# Side-chain preferences of a nanobody designed against 6-pyruvoyltetrahydropterin synthase

Target, 6-pyruvoyltetrahydropterin synthase from Rhabditida: MPTVTMERVEMFSACHRLHSKELSDAENKETFGKCNHVNGHGHNYVWKVKLRGEVDPVNGMVYDLAKLKKEMNLVLDTVDHRNLDVDVEFFKTTVSTSENVAIYMYETLKSVMSNPSVLYKVTIEETPKNVFTYKGK

Starting nanobody: EVQLVESGGGLVQPGGSLRLSCVGSGRISSYLYLGWYRQAPGQEPEFLARIALKDHLLYADSVKGRFTISRDLAKSTVYLQMDYLKPEDTAVYYCNAKALEGLREAWGQGTQVTVSS

Predicted starting complex, target first:
Amino acid sequence: MPTVTMERVEMFSACHRLHSKELSDAENKETFGKCNHVNGHGHNYVWKVKLRGEVDPVNGMVYDLAKLKKEMNLVLDTVDHRNLDVDVEFFKTTVSTSENVAIYMYETLKSVMSNPSVLYKVTIEETPKNVFTYKGK
Amino acid sequence: EVQLVESGGGLVQPGGSLRLSCVGSGRISSYLYLGWYRQAPGQEPEFLARIALKDHLLYADSVKGRFTISRDLAKSTVYLQMDYLKPEDTAVYYCNAKALEGLREAWGQGTQVTVSS
């Protein structure tokens, strides 16, 4: 059967602060600059989920989009309109860089998918110019 | 490091029930998921059930309706209730998890379930 790539896109808004508990205050300021400001800052993230698999010969799908929408919504509920560092357990001990947001979104989605073997990659756009991709490795 | 310890296996008659337990290290609310697999001799491991964020449940078709996964956060424990057991359910049952911290996957050592007269 042919292999097809499909993509579903969602957006969410979240605030955060780039701050490492492993660094001193001076080191944090030097490393993260303005992103270390104690009051935090926010982004309107774009989250792209790309699946890749064989087309099912009976139903003609790689993956049910309605199911993917529900599964993606479970993940979105954890981050949308949230302070990542306060409201998301992963980010209480992990710096909420866009790289780590991409990892979180990938792994969390994978954990709730009915067929995670088709999860090819996750892309996070922090801004239109700052784009981060994770493939599970 | 995530450590998992299974218990509750044993010998049971066809049609009977067992409840497996898996105690995880630390707070299991920090795990991406906890779940169950089984492996019969000479066979590949078979996914059975998984509980993930917001108690999202997934079951393999082979056990849907007969097996129920649940968890008790206060006890750091995940359960697999197995009802209407059949001889083909005989296997070693493994708990597995993926922790949020470090994104590490872990497996228990397994517990034997034997279904026979």
């Amino acid at each position: 059967m042919p292999t097809v790539t499909m993509e579903r896109v969602e957006m969410f808004s979240a605030c955060h602060r780039l701050h490492s508990k492993e660094l001193s205050d001076a080191e944090n300021k030097e490393t993260f600059g303005k992103c270390n400001h104690v009051n935090g800052h926010g982004h309107n993230y774009v989250w792209k989920v790309k699946l890749r698999g064989e087309v099912d010969p009976v139903n003609g799908m790689v993956y049910d989009l309605a199911k993917l929408k529900k599964e993606m919504n479970l993940v979105l509920d954890t981050v949308d309109h949230r302070n990542l560092d306060v409201d998301v357990e992963f980010f209480k001990t992990t710096v909420s860089t866009s790289e780590n947001v991409a990892i979180y979104m990938y792994e969390t989605l994978k954990s709730v998918m009915s067929n995670p073997s088709v999860l090819y990659k996750v892309t996070i756009e922090e801004t239109p110019k700052n784009v981060f991709t994770y493939k599970g490795k | 490091e995530v450590q998992l310890v299974e218990s509750g296996g044993g010998l049971v008659q066809p049609g009977g029930s067992l409840r497996l337990s898996c105690v995880g290290s630390g707070r299991i609310s920090s795990y991406l998921y906890l779940g169950w697999y089984r492996q019969a001799p000479g066979q590949e491991p078979e996914f059975l059930a998984r509980i993930a964020l917001k108690d999202h449940l997934l079951y393999a078709d082979s056990v849907k309706g007969r097996f129920t996964i649940s968890r008790d956060l206060a006890k750091s424990t995940v359960y697999l209730q197995m009802d209407y057991l059949k001889p083909e359910d005989t296997a070693v049952y493994y708990c597995n998890a993926k922790a949020l911290e470090g994104l590490r996957e872990a497996w228990g050592q397994g517990t034997q379930v034997t279904v026979s007269s």

The site is largely helical. It combines the target's nonpolar Leu74, Phe90, Ile103 and Val112 with its acidic Asp77, Glu89 and Glu107, and runs past Ser111 into a loop at Met113 and Ser114. All three of the binder's CDR loops reach this surface. Residues are numbered sequentially along each chain, not by an antibody scheme.

All structures and outcomes here are computed, and none is measured. Each variant is made from, and compared with, the current lead, the best design so far.

## Aspartate in place of Tyr33

Were the binder to take on aspartate in place of Tyr33 in CDR1, the predicted result would be an improvement in binding. Both side chains rest against the target's Ser111, so that contact needs no ring. The binder's Lys98 meanwhile loses its salt bridge to the target's Glu107, leaving the gain unexplained by the contacts. This variant becomes the current lead.

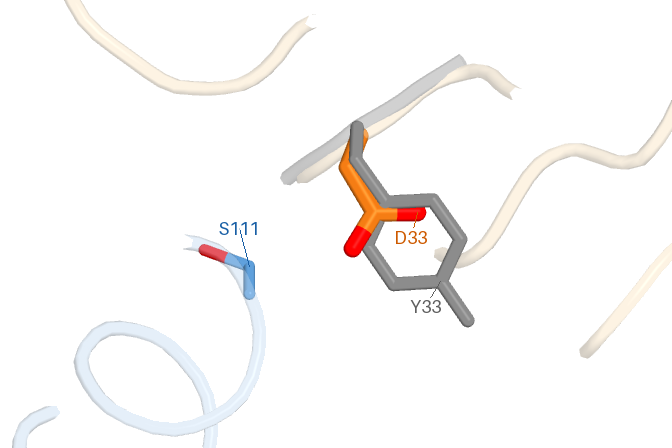
Aspartate (orange) in place of Tyr33 (gray), with the target's Ser111 (blue). Here and below, any dashes link polar atoms that lie close in one sampled model; the description keeps to bonds found in a majority of the models.

## Glutamine in place of Arg50

Glutamine in place of Arg50 in CDR2 is strongly unfavorable for predicted binding. Arginine hydrogen-bonds to the target's backbone at Ser111 and Met113, whereas the variant cannot be placed reliably on the target. The shorter, neutral glutamine probably cannot serve both backbone groups. Arg50 stays.

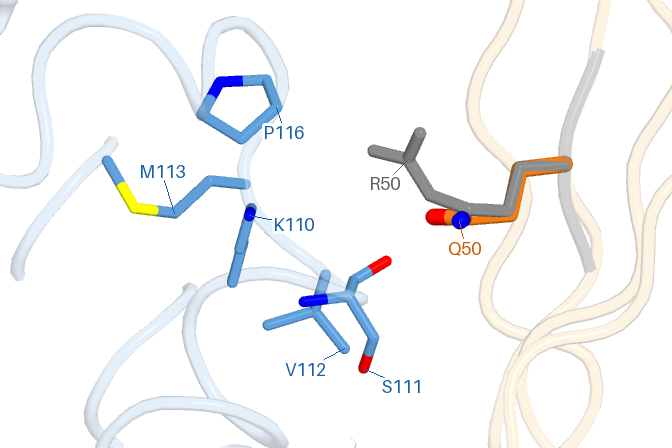
Glutamine in place of Arg50, overlaid on the lead's pose near the target's Ser111 and Met113.

## Arginine in place of Leu53, proline in place of Glu101

With arginine in place of Leu53 in CDR2 and proline in place of Glu101 in CDR3, modelled binding deteriorates sharply. In the lead, Leu53 lies against the target's Leu74, Thr78 and Val112, while Glu101 meets the target's Phe90 and hydrogen-bonds to its Thr93. No convincing complex emerges for the variant. A charge on a nonpolar patch or a constrained loop could be responsible, and neither mutation is kept.

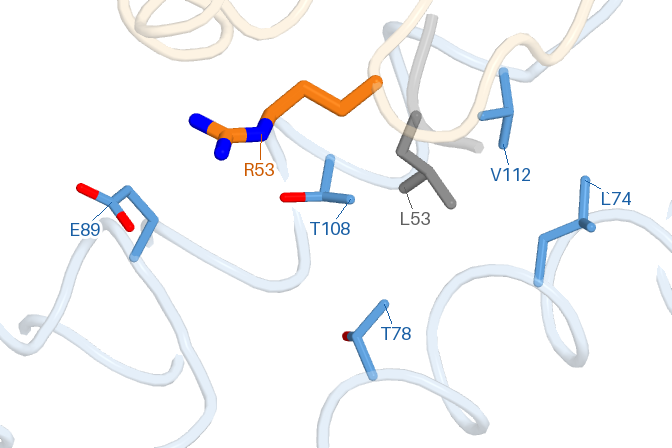
Arginine in place of Leu53, overlaid on the lead's pose near the target's Leu74, Thr78 and Val112.

## Isoleucine in place of Leu32, proline in place of Ala52

Isoleucine in place of Leu32 in CDR1, with proline in place of Ala52 in CDR2, would bring a large loss of predicted binding. Both original residues touch the target's Ser111, and Leu32 also reaches its Glu107 and Thr108. The variant's placement is uncertain, and it is discarded. Branching near the backbone or proline's rigid ring may distort a close fit.

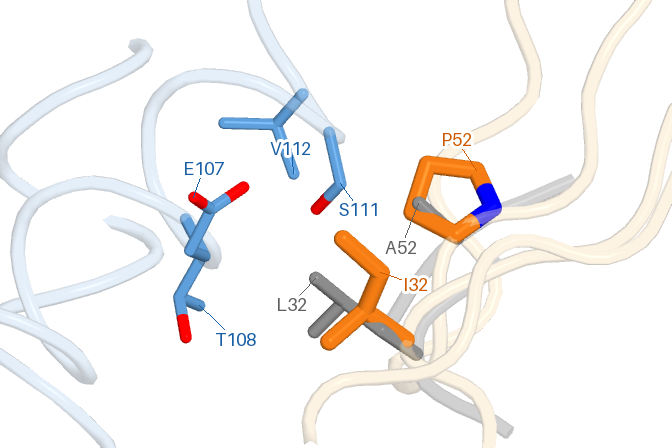
Isoleucine in place of Leu32 and proline in place of Ala52, overlaid on the lead's pose near the target's Thr108 and Ser111.

## Phenylalanine in place of Leu103

Phenylalanine in place of Leu103 in CDR3 is predicted to be favorable for binding. Leucine touches the target's charged Glu107 and Lys137, while the ring keeps Glu107 and reaches the target's Phe90 and Ile103, plausibly burying more nonpolar surface.

Elsewhere, the binder's Asp33 gains a hydrogen bond to the target's Ser111, and the binder's Lys98 recovers its salt bridge to Glu107, though close to the target's like-charged Lys110. The binder's Leu100 loses contact with the target's Tyr104 and Glu107. This variant becomes the current lead.

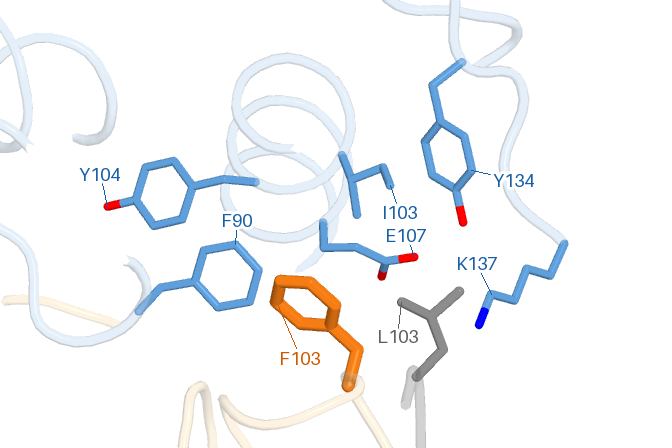
Phenylalanine in place of Leu103, with the target's Phe90, Ile103, Tyr104 and Glu107.

## Valine in place of Phe103

With valine in place of Phe103, computed binding falls steeply. No dependable pose is found, probably because valine is too short to cover the target's Phe90, Ile103 and Glu107 as the ring does. Phenylalanine is retained.

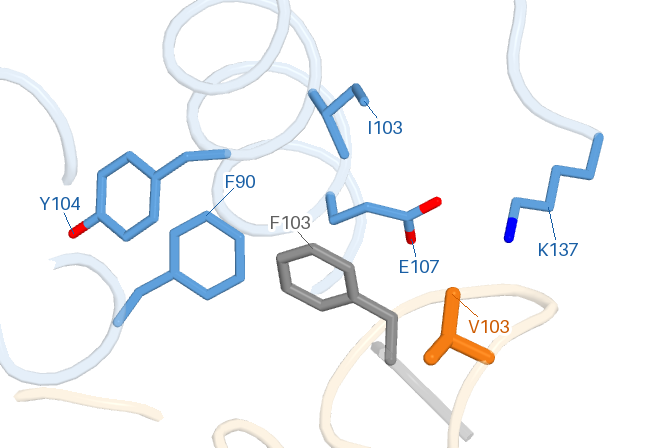
Valine in place of Phe103, overlaid on the lead's pose near the target's Phe90, Ile103 and Glu107.

## Arginine in place of both Ala52 and Phe103

Were arginine to stand in place of both Ala52 and Phe103, a large loss of binding would be expected. Alanine fits against the target's Ser111 and Val112, and phenylalanine covers a mostly nonpolar patch. A long, charged side chain may suit neither setting, but the effects cannot be separated. The variant lacks a credible pose and is dropped.

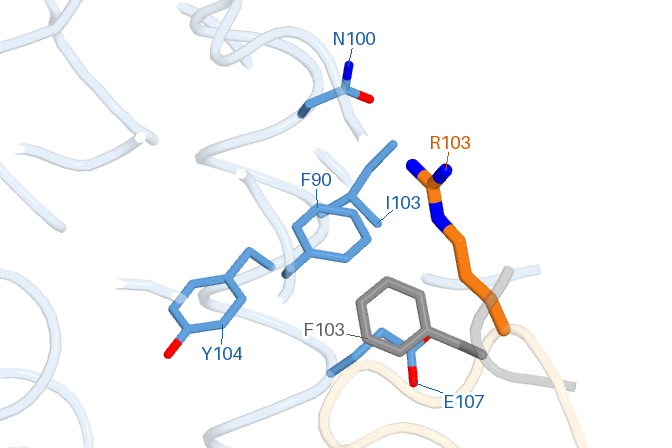
Arginine in place of Phe103, overlaid on the lead's pose near the target's Phe90, Ile103 and Tyr104.

## Serine in place of Ala52

Serine in place of Ala52 is highly unfavorable for modelled binding. One added hydroxyl leaves the complex poorly defined. Alanine's methyl group sits against the target's Ser111 and Val112, where a hydroxyl may lack room or a hydrogen-bond partner. Such a snug fit could also exclude proline and arginine. Ala52 stays.

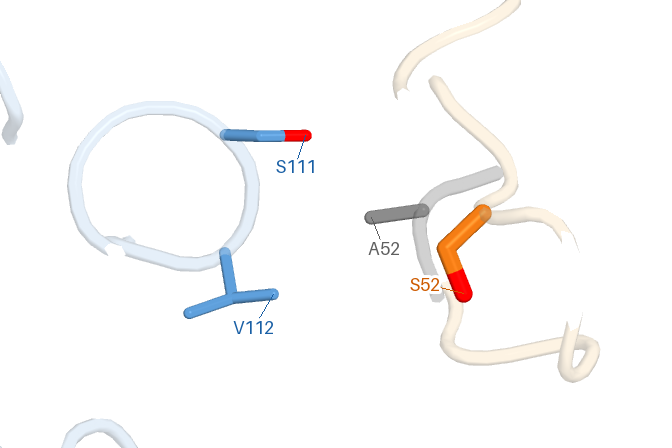
Serine in place of Ala52, overlaid on the lead's pose near the target's Ser111 and Val112.

## Tyrosine in place of Leu32, valine in place of Leu100

With tyrosine in place of Leu32 and valine in place of Leu100 in CDR3, predicted binding deteriorates greatly. In the lead, Leu32 meets the target's Glu107, Thr108 and Ser111, and Leu100 meets its Glu89. The variant has no trustworthy pose and is set aside. Tyrosine may crowd the helix, or valine may fall short of its partner.

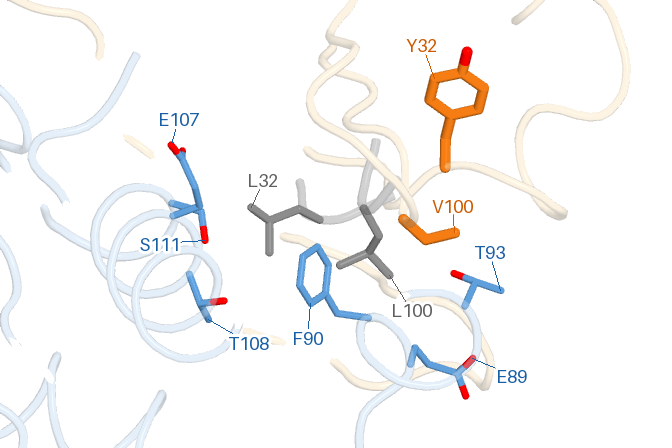
Tyrosine in place of Leu32 and valine in place of Leu100, with the target's Glu89, Thr108 and Ser111.

## Methionine in place of Asp33, aspartate in place of Leu53

Methionine in place of Asp33, with aspartate in place of Leu53, would cause a severe loss of computed binding. Methionine is a poor substitute in the hydrogen bond to the target's Ser111, and aspartate brings charge where leucine lies against the target's Leu74, Thr108 and Val112. Either could explain why no reliable complex is obtained. The current lead stands.

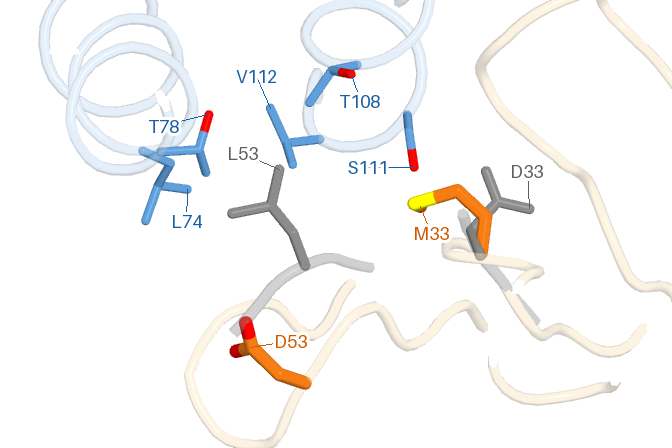
Methionine in place of Asp33 and aspartate in place of Leu53, overlaid on the lead's pose near the target's Leu74, Ser111 and Val112.

## Arginine in place of Lys54, alanine in place of Gly102

Arginine in place of Lys54 in CDR2, with alanine in place of Gly102 in CDR3, is unfavorable for predicted binding. Lysine forms a salt bridge with the target's Asp77, and glycine grazes its Lys137. Neither replacement holds a lasting contact, and the binder's Leu53 loses the target's Thr108. Keeping the charge is apparently not enough to keep the bridge, although alanine may contribute. Neither mutation is adopted.

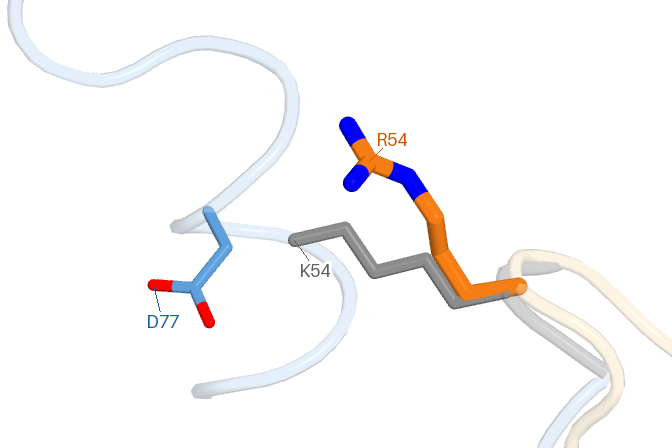
Arginine in place of Lys54, with the target's Asp77.

## Glycine in place of Ser29, arginine in place of Leu53

With glycine in place of Ser29 in CDR1 and arginine in place of Leu53, modelled binding is far weaker. Serine only brushes the target's Glu89, whereas leucine rests on its Leu74, Thr108 and Val112. Arginine is thus the likelier cause, though it is never tested alone. The variant cannot be positioned with confidence and is discarded.

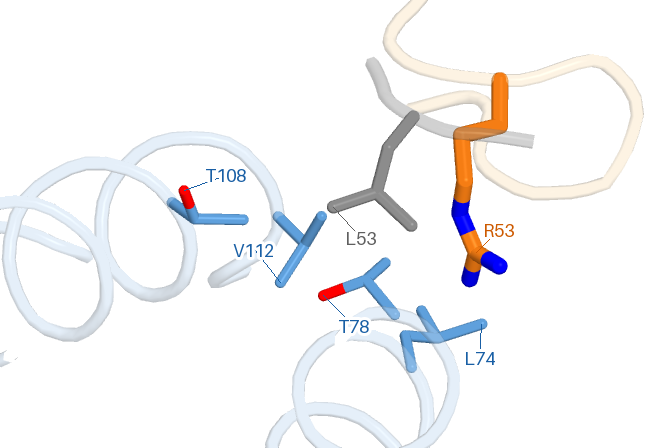
Arginine in place of Leu53, overlaid on the lead's pose near the target's Leu74, Thr108 and Val112.

## Valine in place of Leu58, asparagine in place of Gly102

Were the binder to carry valine in place of Leu58 in CDR2 and asparagine in place of Gly102, binding would be expected to improve. Leucine touches the target's Val112, Met113 and Ser114, but valine keeps only Ser114. Asparagine makes no persistent contact where glycine skims the target's Lys137. These sparser contacts do not explain the gain. Both mutations enter the current lead.

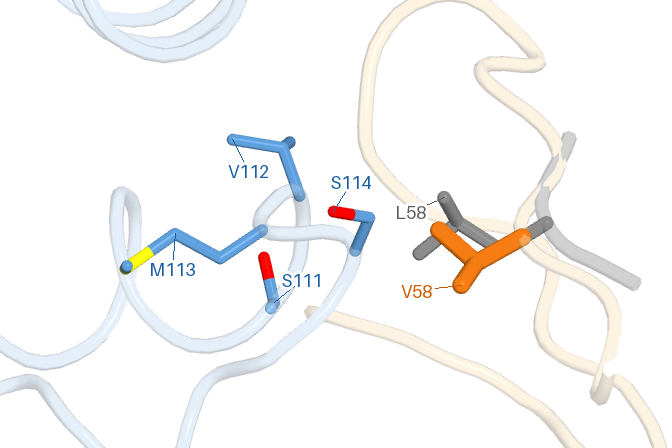
Valine in place of Leu58, with the target's Val112, Met113 and Ser114.

## Lysine in place of Leu100, alanine in place of Glu101

Lysine in place of Leu100, with alanine in place of Glu101, is favorable for computed binding. Leucine contacts the target's Glu89 and Phe90, and lysine keeps Glu89 without a salt bridge. Glutamate grazes the target's Phe90 and Thr94, as does alanine, which also brushes its Glu89 and Thr93. The binder's Leu32 and Ala52 lose the target's Glu107 and Ser111, respectively. A more positive CDR3 may suit this acidic neighborhood, though neither mutation can be credited alone. Both join the current lead.

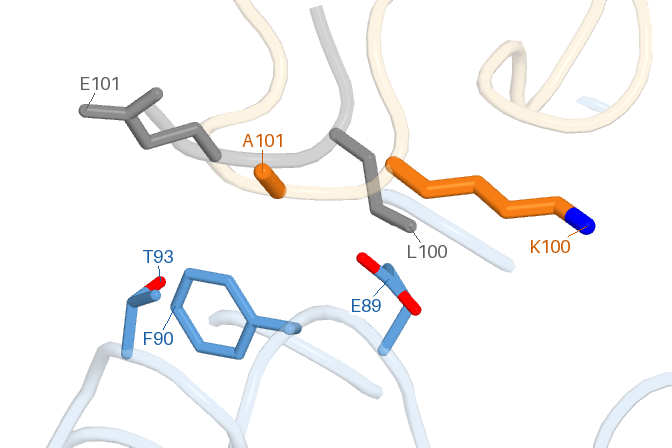
Lysine in place of Leu100 and alanine in place of Glu101, with the target's Glu89, Phe90 and Thr93.

## Phenylalanine in place of Leu32

With phenylalanine in place of Leu32, predicted binding deteriorates. Leucine lies on the target's Thr108 and Ser111, but the ring finds no stable contact. The binder's Asp33 and Arg50 lose hydrogen bonds to the target's Ser111 and Met113, respectively, and its Ala52 leaves the target's Val112. New contacts, from the binder's Phe47 to the target's Ser114 and Pro116 and from Arg50 to Ser111, suggest that the added bulk shifts the binder. Leu32 stays.

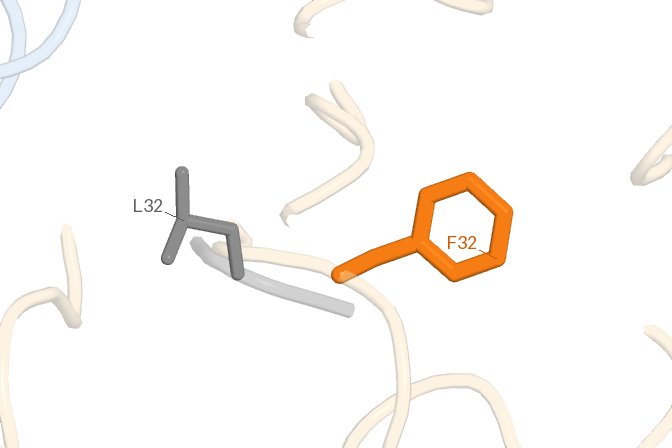
Phenylalanine in place of Leu32, with the earlier binder overlaid on the new pose and no target residue near enough to draw.

## Glutamine in place of Arg50, in the current lead

Glutamine in place of Arg50 would again bring a loss of predicted binding, though a less severe one. This time a pose is available: glutamine keeps the hydrogen bond to the target's Ser111 backbone but not to Met113, consistent with its shorter reach. The binder's Asp33 also loses its bond to Ser111, while its Val58 gains contact with the target's Val112. Arginine is retained.

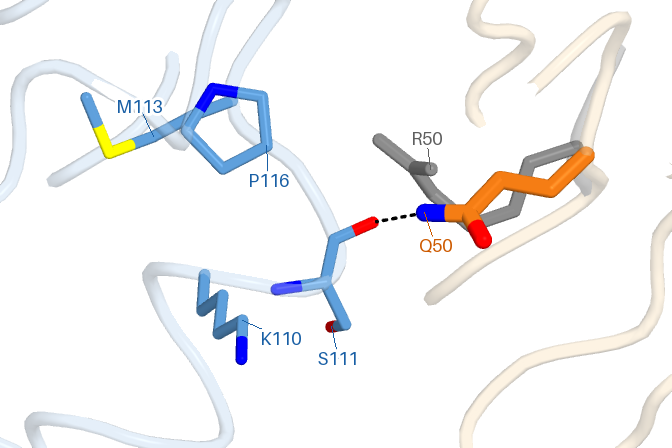
Glutamine in place of Arg50, with the target's Ser111 and Met113.

## The final design

The best design carries Asp33, Val58, Lys100, Ala101, Asn102 and Phe103. It is predicted to bind far better than the starting nanobody, and its interface is modelled with confidence.

Final sequence: EVQLVESGGGLVQPGGSLRLSCVGSGRISSYLDLGWYRQAPGQEPEFLARIALKDHLVYADSVKGRFTISRDLAKSTVYLQMDYLKPEDTAVYYCNAKAKANFREAWGQGTQVTVSS

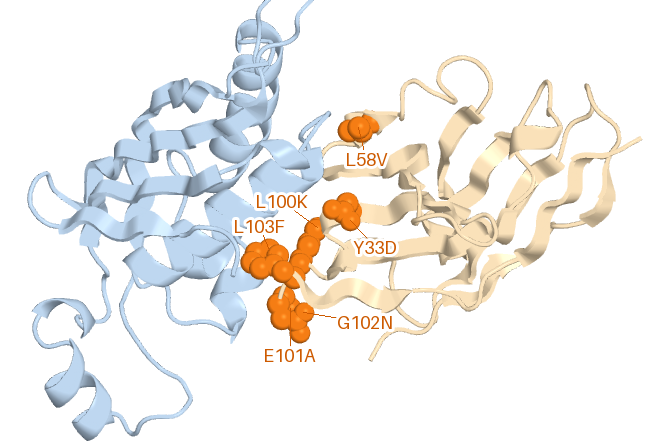
The final complex, with the target pale blue, the binder pale orange and the mutated side chains as orange spheres.

## What this target wants from a binder

The predictions favor a close fit around the target's Ser111 and Val112. On the binder, this means leucine at 32, aspartate at 33 to accept a hydrogen bond, arginine at 50 to reach two backbone groups, a small alanine at 52 and a nonpolar leucine at 53. The binder's His56, never varied, hydrogen-bonds to the Val112 backbone, and its Lys54 pairs with the target's Asp77.

In CDR3, they favor an aromatic ring at 103 against the target's Phe90, Ile103 and Tyr104, alongside the bridge from the binder's Lys98 to the target's Glu107. The binder's Lys100 with Ala101, and Val58 with Asn102, are supported only as pairs.

The predictions argue against a bulky ring at binder position 32, a shorter side chain at 50, even slight enlargement at 52 and a small side chain at 103. Charge at 53 and arginine at 54 also appear unfavorable, although that evidence comes only from combined mutations.